# A nanobody against a Kocuria MarR regulator, edit by edit

The target is a MarR family transcriptional regulator from Kocuria: MTTAPDTDPRSLPSDADEPGDSPSTAAGTGGAGDGVDWLSAHEETVWRRWLAVSSRIPAALSSQLQSDSGLSLQDYDVLVMLNDSESSSCRITELAGLLDWERSRMSHHLTRMEKRGLIARSAAPDDGRAQLAQLTEAGRQALAAAAPGHLGAVRRSFFDALDAQDIEDLDRITSRIARKLDIRRPDCAPID

The starting binder is a nanobody (VHH) of 113 residues: DVQLQASGGGSVQAGGSLRLSCVASQNIVSKFPMGWYRQVPGSQRERVALIEGDKITYAGSVEGRFTISRDNAKNSIYLQMNNLKPEDSAVYYCRAKGHIAYWGQGTQVTVSS

Folding the sequences together gives this model.
């Protein structure tokens, strides 16, 4: 027998066996007895693949950046955020939020980048408690040198596997999820 | 490597005109959102004009006086600036938004009264 439905751990019993009494309700369908809204088998497959892809792509990109430019992916993400902003600068608290980092993690990382000359810190105008990260000329040059090879890695790791319809579907799907997660602006706000 | 070369700045009296040019080193002007920005020392950059596909957007302070255009064959964008005012004095930068933002070197515009 190639199937074992009675002993299959994927079959959830609707009632637990109890001492001294027979269960009064047997094979309820729909899973209401345990309160868990289980993923379907197909949903599990898709979810596990999403997790695997989401883990493997950043690892490949980090390896490429380190090998080609000596930048971490974290260095690169900060440099891109600053470079793409209109002022080439960003409030550190905003930068942490945009990259989904804890503020202390961002502060420590920016200290290391500053020691390497990639960014500079300053107080925000007329707000002595706010700190800005500013892209330096050296940081801008490091980003410009790294960006073409990094784009190549993004192409090889992700887009080369996709056709035009896949990209349209991915745009639709990720937009829905981003709205659910309240993912906001991709760039730093202008600094007054 | 994408490089942008901005030119055409200079000095002009109020009411005058200038035309800025920005030439890209690769065939990107038809593909990327392109724009002009300006910056007065001590202030942050201000977007002046943006062209993205068929959409063109201007800052309110320059609308009706400035015109952005592109020439895909020359891989260039332009900013025609008419009826210039002293407050238009700034360093002007072009920008292409590809996989990262690419910024040109600035060209100085000075408008004297």
């Amino acid at each position: 027998m190639t199937t074992a439905p009675d002993t299959d751990p994927r079959s959830l019993p609707s009632d637990a066996d109890e001492p001294g009494d027979s269960p009064s309700t047997a094979a309820g369908t729909g899973g209401a007895g345990d309160g868990v809204d289980w993923l379907s088998a197909h949903e599990e497959t898709v979810w596990r693949r999403w997790l695997a892809v989401s883990s493997r792509i950043p690892a490949a990109l980090s390896s490429q950046l380190q090998s080609d430019s000596g930048l971490s992916l974290q260095d690169y993400d900060v440099l891109v955020m600053l470079n793409d902003s209109e002022s080439s600068s960003c409030r550190i608290t905003e930068l942490a939020g945009l990259l989904d980092w804890e503020r202390s993690r961002m502060s420590h990382h920016l200290t290391r980048m500053e020691k390497r000359g990639l960014i500079a810190r300053s107080a925000a105008p007329d707000d002595g408690r706010a700190q800005l990260a500013q892209l330096t000329e050296a940081g801008r040059q490091a980003l410009a040198a790294a960006a073409p090879g990094h784009l190549g890695a993004v192409r090889r790791s992700f887009f080369d596997a996709l056709d035009a319809q896949d990209i349209e579907d991915l745009d639709r799907i990720t937009s829905r999820i981003a709205r659910k997660l309240d993912i906001r602006r991709p760039d730093c706000a202008p600094i007054d | 490597d994408v490089q942008l070369q901005a030119s055409g700045g200079g000095s002009v009296q109020a009411g005058g005109s200038l035309r800025l040019s920005c030439v890209a080193s690769q065939n990107i002007v038809s593909k990327f959102p392109m724009g002009w920005y300006r910056q007065v020392p001590g202030s942050q950059r201000e977007r002046v004009a943006l062209i993205e596909g068929d959409k063109i957007t201007y800052a309110g302070s320059v609308e009706g006086r400035f015109t952005i255009s592109r020439d895909n064959a020359k891989n260039s964008i332009y900013l025609q600036m008419n009826n210039l005012k002293p407050e238009d004095s700034a360093v002007y930068y072009c920008r292409a938004k590809g996989h990262i933002a690419y910024w040109g070197q600035g060209t100085q515009v000075t408008v004297s009264s």

All structures and outcomes here are computed predictions, and none comes from an experiment. Residues are numbered sequentially along each chain, not by an antibody scheme.

The site combines a largely nonpolar helical surface with an acidic stretch where a helix runs into a loop. On the nonpolar side, His99 and Ile100 of the binder's CDR3 loop lie against target Val80, Leu143, Ala147 and Leu151. On the acidic side, binder Arg95, Lys97 and Ala101 gather around target Asp84. The nanobody's framework also takes part: Tyr37, Arg45 and Trp103 touch target Glu86, while Gln44 reaches target Pro190 and Ile191.

Each trial edits the reference, the best design so far, and is compared with it.

## CDR3 beside target Asn83 and Asp84

The first trial is Ala101Tyr. The binder's alanine rests against target Asp84, and its backbone hydrogen-bonds to Asn83 and Asp84. The variant is predicted to bind worse. It cannot be placed reliably on the target, so its contacts are unknown, but tyrosine may fit poorly where the backbone comes so close.

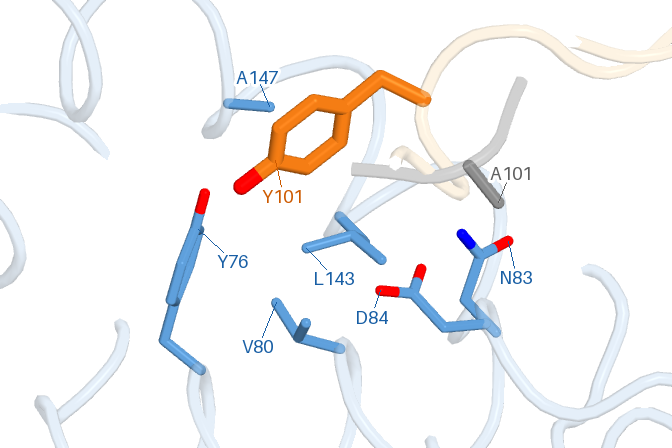
Ala101Tyr laid onto the reference pose, with the old side chain gray, the new one orange and target residues, including Asn83 and Asp84, blue. Dashes in these pictures mark polar contacts in a single prediction; the text counts only contacts that most of the models share.

Ala101His replaces the same alanine beside target Asp84. Computed binding is about unchanged, and the reference keeps alanine. Histidine preserves the backbone hydrogen bonds and the contact with Asp84, although binder Lys97 loses its salt bridge to that residue and Ile100 loses touch with target Val80. The position can apparently hold a ring, so size alone does not explain the tyrosine result.

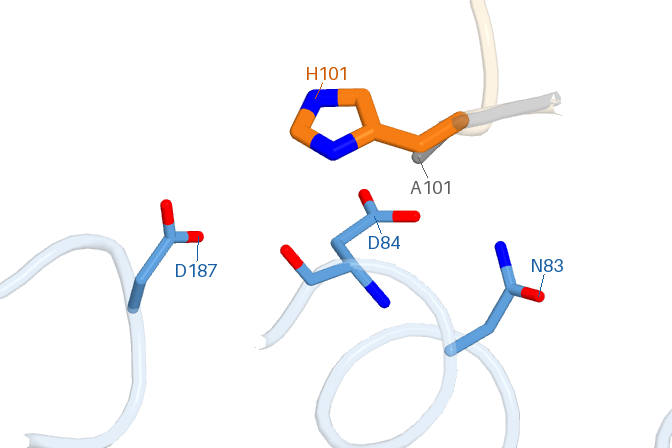
Ala101His beside target Asn83, Asp84 and Asp187.

## CDR3 along the target's helices

The next trial pairs Arg95Leu with Ile100Val. The arginine hydrogen-bonds to the backbone of target Asp84, and the isoleucine touches target Val80, Leu143 and Ala147. The modelled interaction gets weaker, with no dependable arrangement of the complex. Leucine's side chain cannot donate a hydrogen bond and valine offers less nonpolar surface, so either edit could be responsible.

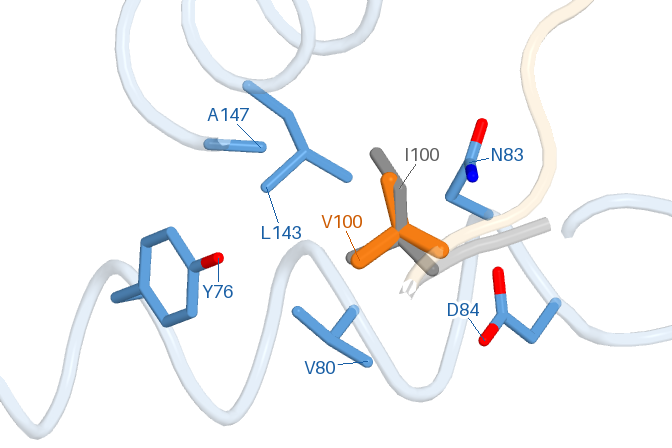
Ile100Val among target Val80, Leu143 and Ala147.

Ile100Leu, on its own, puts an isomer of isoleucine against that same nonpolar patch. Computed binding goes down, and the binder's placement becomes uncertain. The two side chains match in size but branch at different carbons, which suggests that shape matters here as well as hydrophobicity.

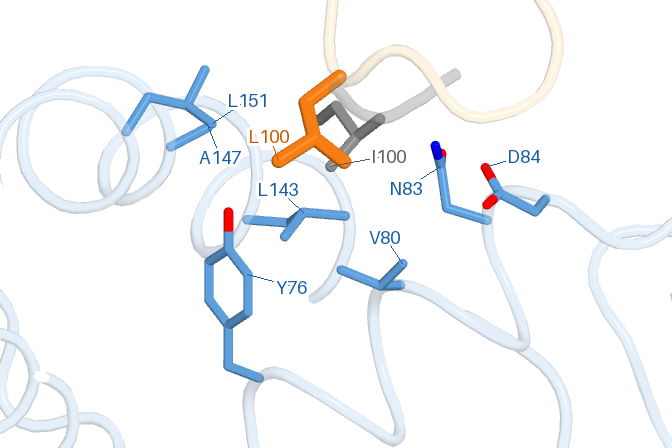
Ile100Leu with target Val80, Leu143, Ala147 and Leu151.

Arg95His and His99Val come together. Arg95 bonds to the target backbone at Asp84, while His99 bonds to it at Ala147 and lies against Ala147 and Leu151. This pair is predicted to bind worse and gives no trustworthy structure. Histidine may be too short to stand in for arginine, and valine has no polar group, but the effects cannot be separated.

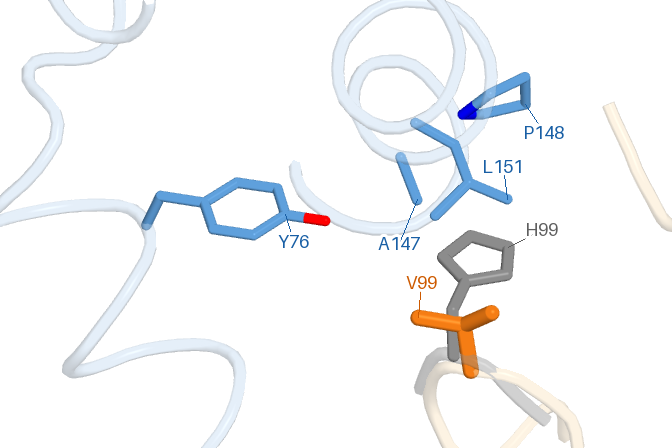
His99Val near target Ala147, Pro148 and Leu151.

His99Arg with Ile100Leu changes both residues covering the helical surface, the first at target Ala147 and Leu151, the second at Val80, Leu143 and Ala147. The modelled interaction weakens, and the geometry is unresolved. Ile100Leu is already unfavorable alone, so this says little about the arginine.

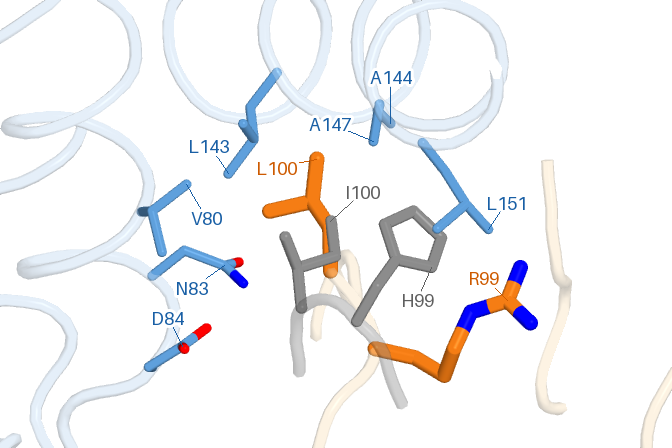
His99Arg and Ile100Leu laid onto the reference pose, with target Val80, Leu143, Ala147 and Leu151.

His99Phe exchanges the polar ring that touches target Ala147 and Leu151 for a larger, nonpolar one. The variant is predicted to bind far better and becomes the reference. Phe99 gives up the hydrogen bond to Ala147 and settles against target His150, Leu151 and Val154.

Elsewhere, binder Tyr37 gains a hydrogen bond to target Glu86, while Gln44 parts from target Pro190 and Ile100 from target Val80. The likely explanation is that covering this mostly hydrophobic patch is worth more than the old hydrogen bond, whose partners could also be satisfied by water.

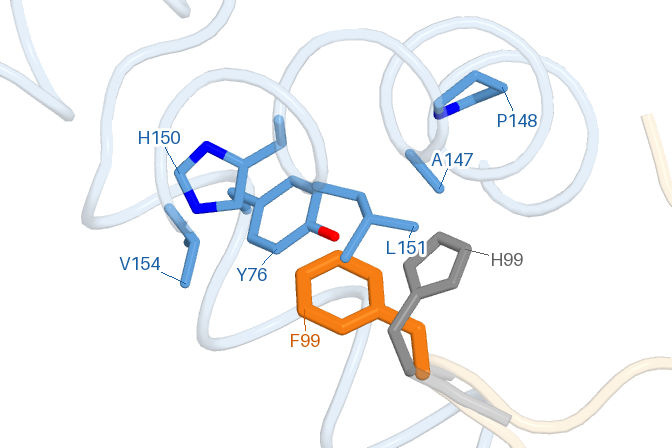
His99Phe with target Ala147, His150, Leu151 and Val154.

On this reference, Phe99Arg is combined with Ala101Met. The edits replace the ring against target His150, Leu151 and Val154 and the alanine beside Asn83 and Asp84. Computed binding goes down sharply, and no reliable complex emerges. A charged group probably suits the hydrophobic patch poorly, though methionine may contribute too.

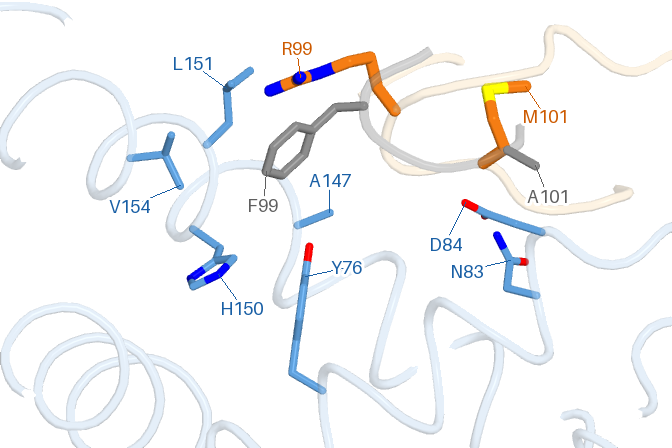
Phe99Arg and Ala101Met laid onto the reference pose, near target Asn83, Asp84, His150, Leu151 and Val154.

Phe99Ser alone trades the same ring for a small polar side chain. The modelled interaction gets much weaker. Serine still touches target Leu151 but reaches neither His150 nor Val154, and binder Ile100 regains target Val80 while losing Ala147. This supports the idea that phenylalanine's value lies in the surface it covers.

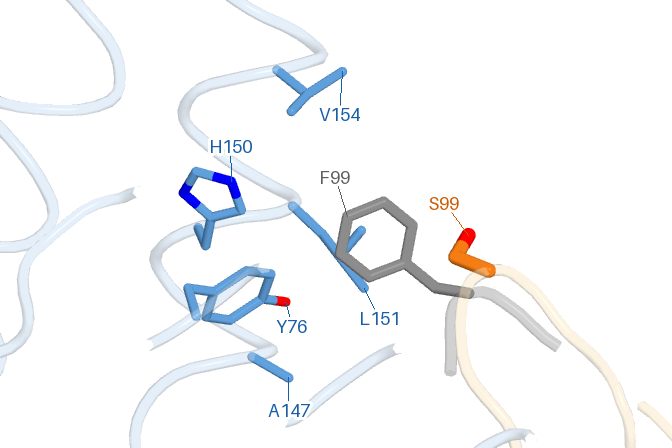
Phe99Ser facing target His150, Leu151 and Val154.

## The CDR3 residues on either side of Phe99

Arg95Tyr and Lys97Asn replace the positively charged residues at target Asp84, where the arginine bonds to the backbone and the lysine lies alongside. The variant is predicted to bind far worse, and its position on the target is unclear. Removing positive charge next to an acidic stretch is a plausible cause, although neither edit can be singled out.

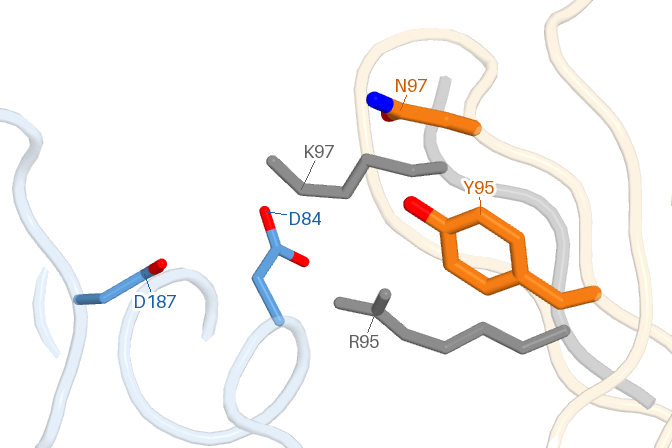
Arg95Tyr and Lys97Asn with target Asp84 and Asp187.

Ile100Tyr puts an aromatic ring where isoleucine touches target Leu143 and Ala147. Computed binding goes down. Tyrosine touches those same residues, so the contacts do not explain the drop. As with leucine, a preference for isoleucine's particular shape is possible.

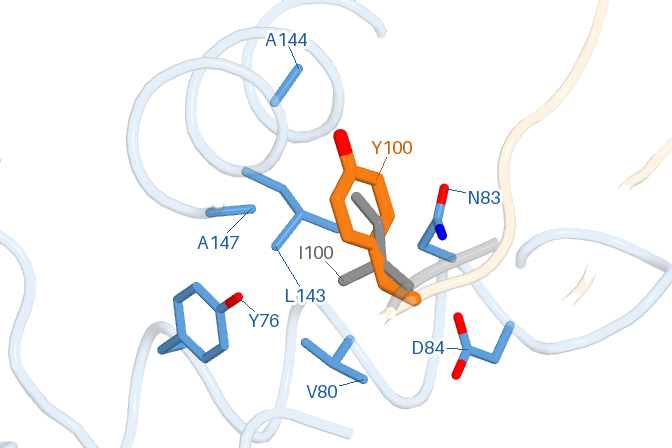
Ile100Tyr beside target Val80, Leu143, Ala144 and Ala147.

## CDR2, outside the contact surface

Gly53Lys and Lys55Asp change binder residues that have no lasting contact with the target. The pair is predicted to bind better, and both edits join Phe99 in the reference. Neither new residue makes a lasting contact either, but framework Arg45 gains a hydrogen bond to the backbone of target Ser85. An indirect effect through loop shape or charge distribution is conceivable. The contacts do not establish a mechanism or show which edit matters.

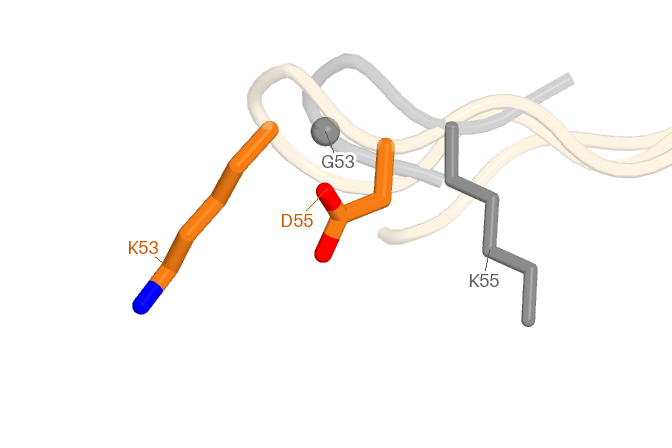
Gly53Lys and Lys55Asp, with no target residue near enough to be drawn.

## Binder positions 95 and 99 across the site

Arg95Phe comes with Phe99Ser. In the current reference, Arg95 bonds to the backbone of target Asp84 and forms a salt bridge with Glu86, while Phe99 covers target His150, Leu151 and Val154. The modelled interaction becomes far weaker, leaving no credible placement. Serine at 99 caused a large loss on the previous reference, so the cost of Arg95Phe itself is unknown.

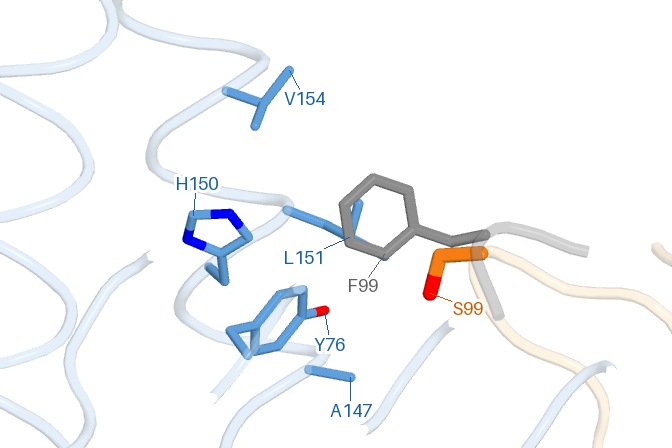
Phe99Ser with target Ala147, His150, Leu151 and Val154.

Arg95Glu, alone, reverses the charge of the side chain that meets target Asp84 and Glu86. Computed binding falls steeply. The glutamate makes no persistent target contact. Binder Tyr37 also loses its hydrogen bond to Glu86, and Arg45 loses its bonds to the target backbone at Ser85 and Glu86. Repulsion between acidic groups probably unsettles this polar network.

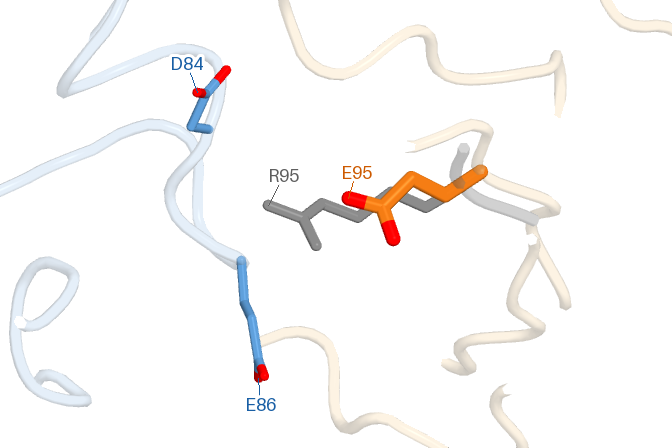
Arg95Glu beside target Asp84 and Glu86.

Arg95Glu is then paired with Phe99Ile, changing both the arginine at target Asp84 and Glu86 and the ring at His150, Leu151 and Val154. This variant is predicted to bind far worse, and its contacts cannot be read with confidence. The charge reversal could account for that alone, leaving open whether isoleucine can serve at 99.

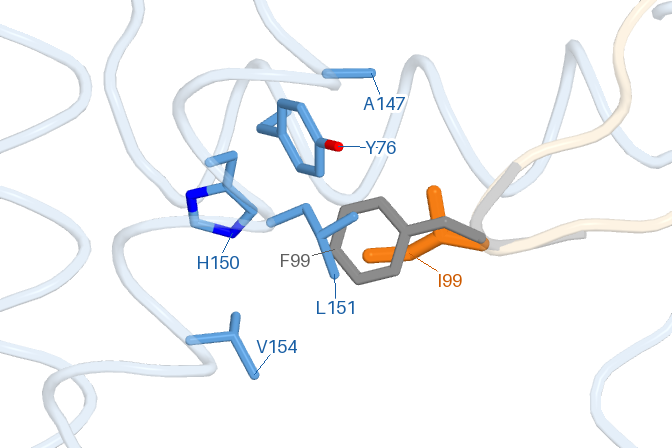
Phe99Ile near target His150, Leu151 and Val154.

## The whole interface

The best design overall carries His99Phe, Gly53Lys and Lys55Asp: DVQLQASGGGSVQAGGSLRLSCVASQNIVSKFPMGWYRQVPGSQRERVALIEKDDITYAGSVEGRFTISRDNAKNSIYLQMNNLKPEDSAVYYCRAKGFIAYWGQGTQVTVSS

It is predicted to bind far better than the starting nanobody, and its interface is modelled with confidence.

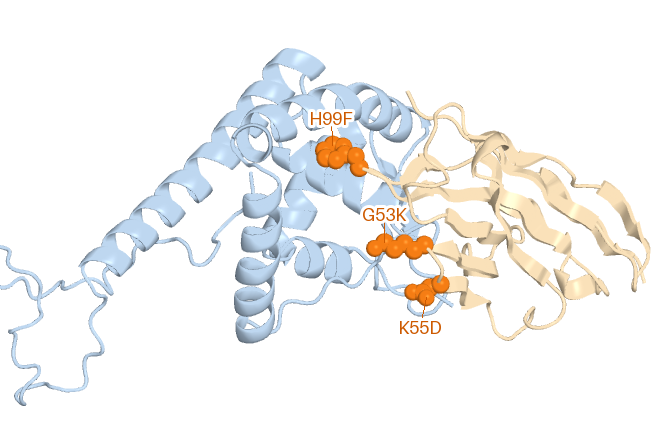
The final complex, with the target pale blue, the binder pale orange and the side chains that differ from the start as orange spheres.

On the target's helices, the predictions favor nonpolar side chains of the right shape. Binder Phe99, against target His150, Leu151 and Val154, gives the largest gain, and shrinking it to serine is very costly. Binder Ile100, against target Leu143 and Ala147, is preferred over leucine or tyrosine.

At the acidic stretch, they favor positive charge and hydrogen bond donors. Binder Arg95 engages target Asp84 and Glu86, and every variant lacking it fares worse, though only glutamate is tested alone. Binder Lys97 forms a salt bridge with Asp84. Position 101 bonds through its backbone, so alanine is enough, histidine is tolerated and tyrosine is disfavored.

The framework completes the modelled interface, although no trial edits it. Tyr37, Arg47 and Trp103 surround target Glu86, Arg45 bonds to the target backbone at Ser85 and Glu86, and Gln39 bonds to target Ser88. Overall, the predictions favor keeping this polar network and the CDR2 pair Lys53 and Asp55, while avoiding negative charge at binder position 95, a small polar residue at 99 and a change of shape at 100.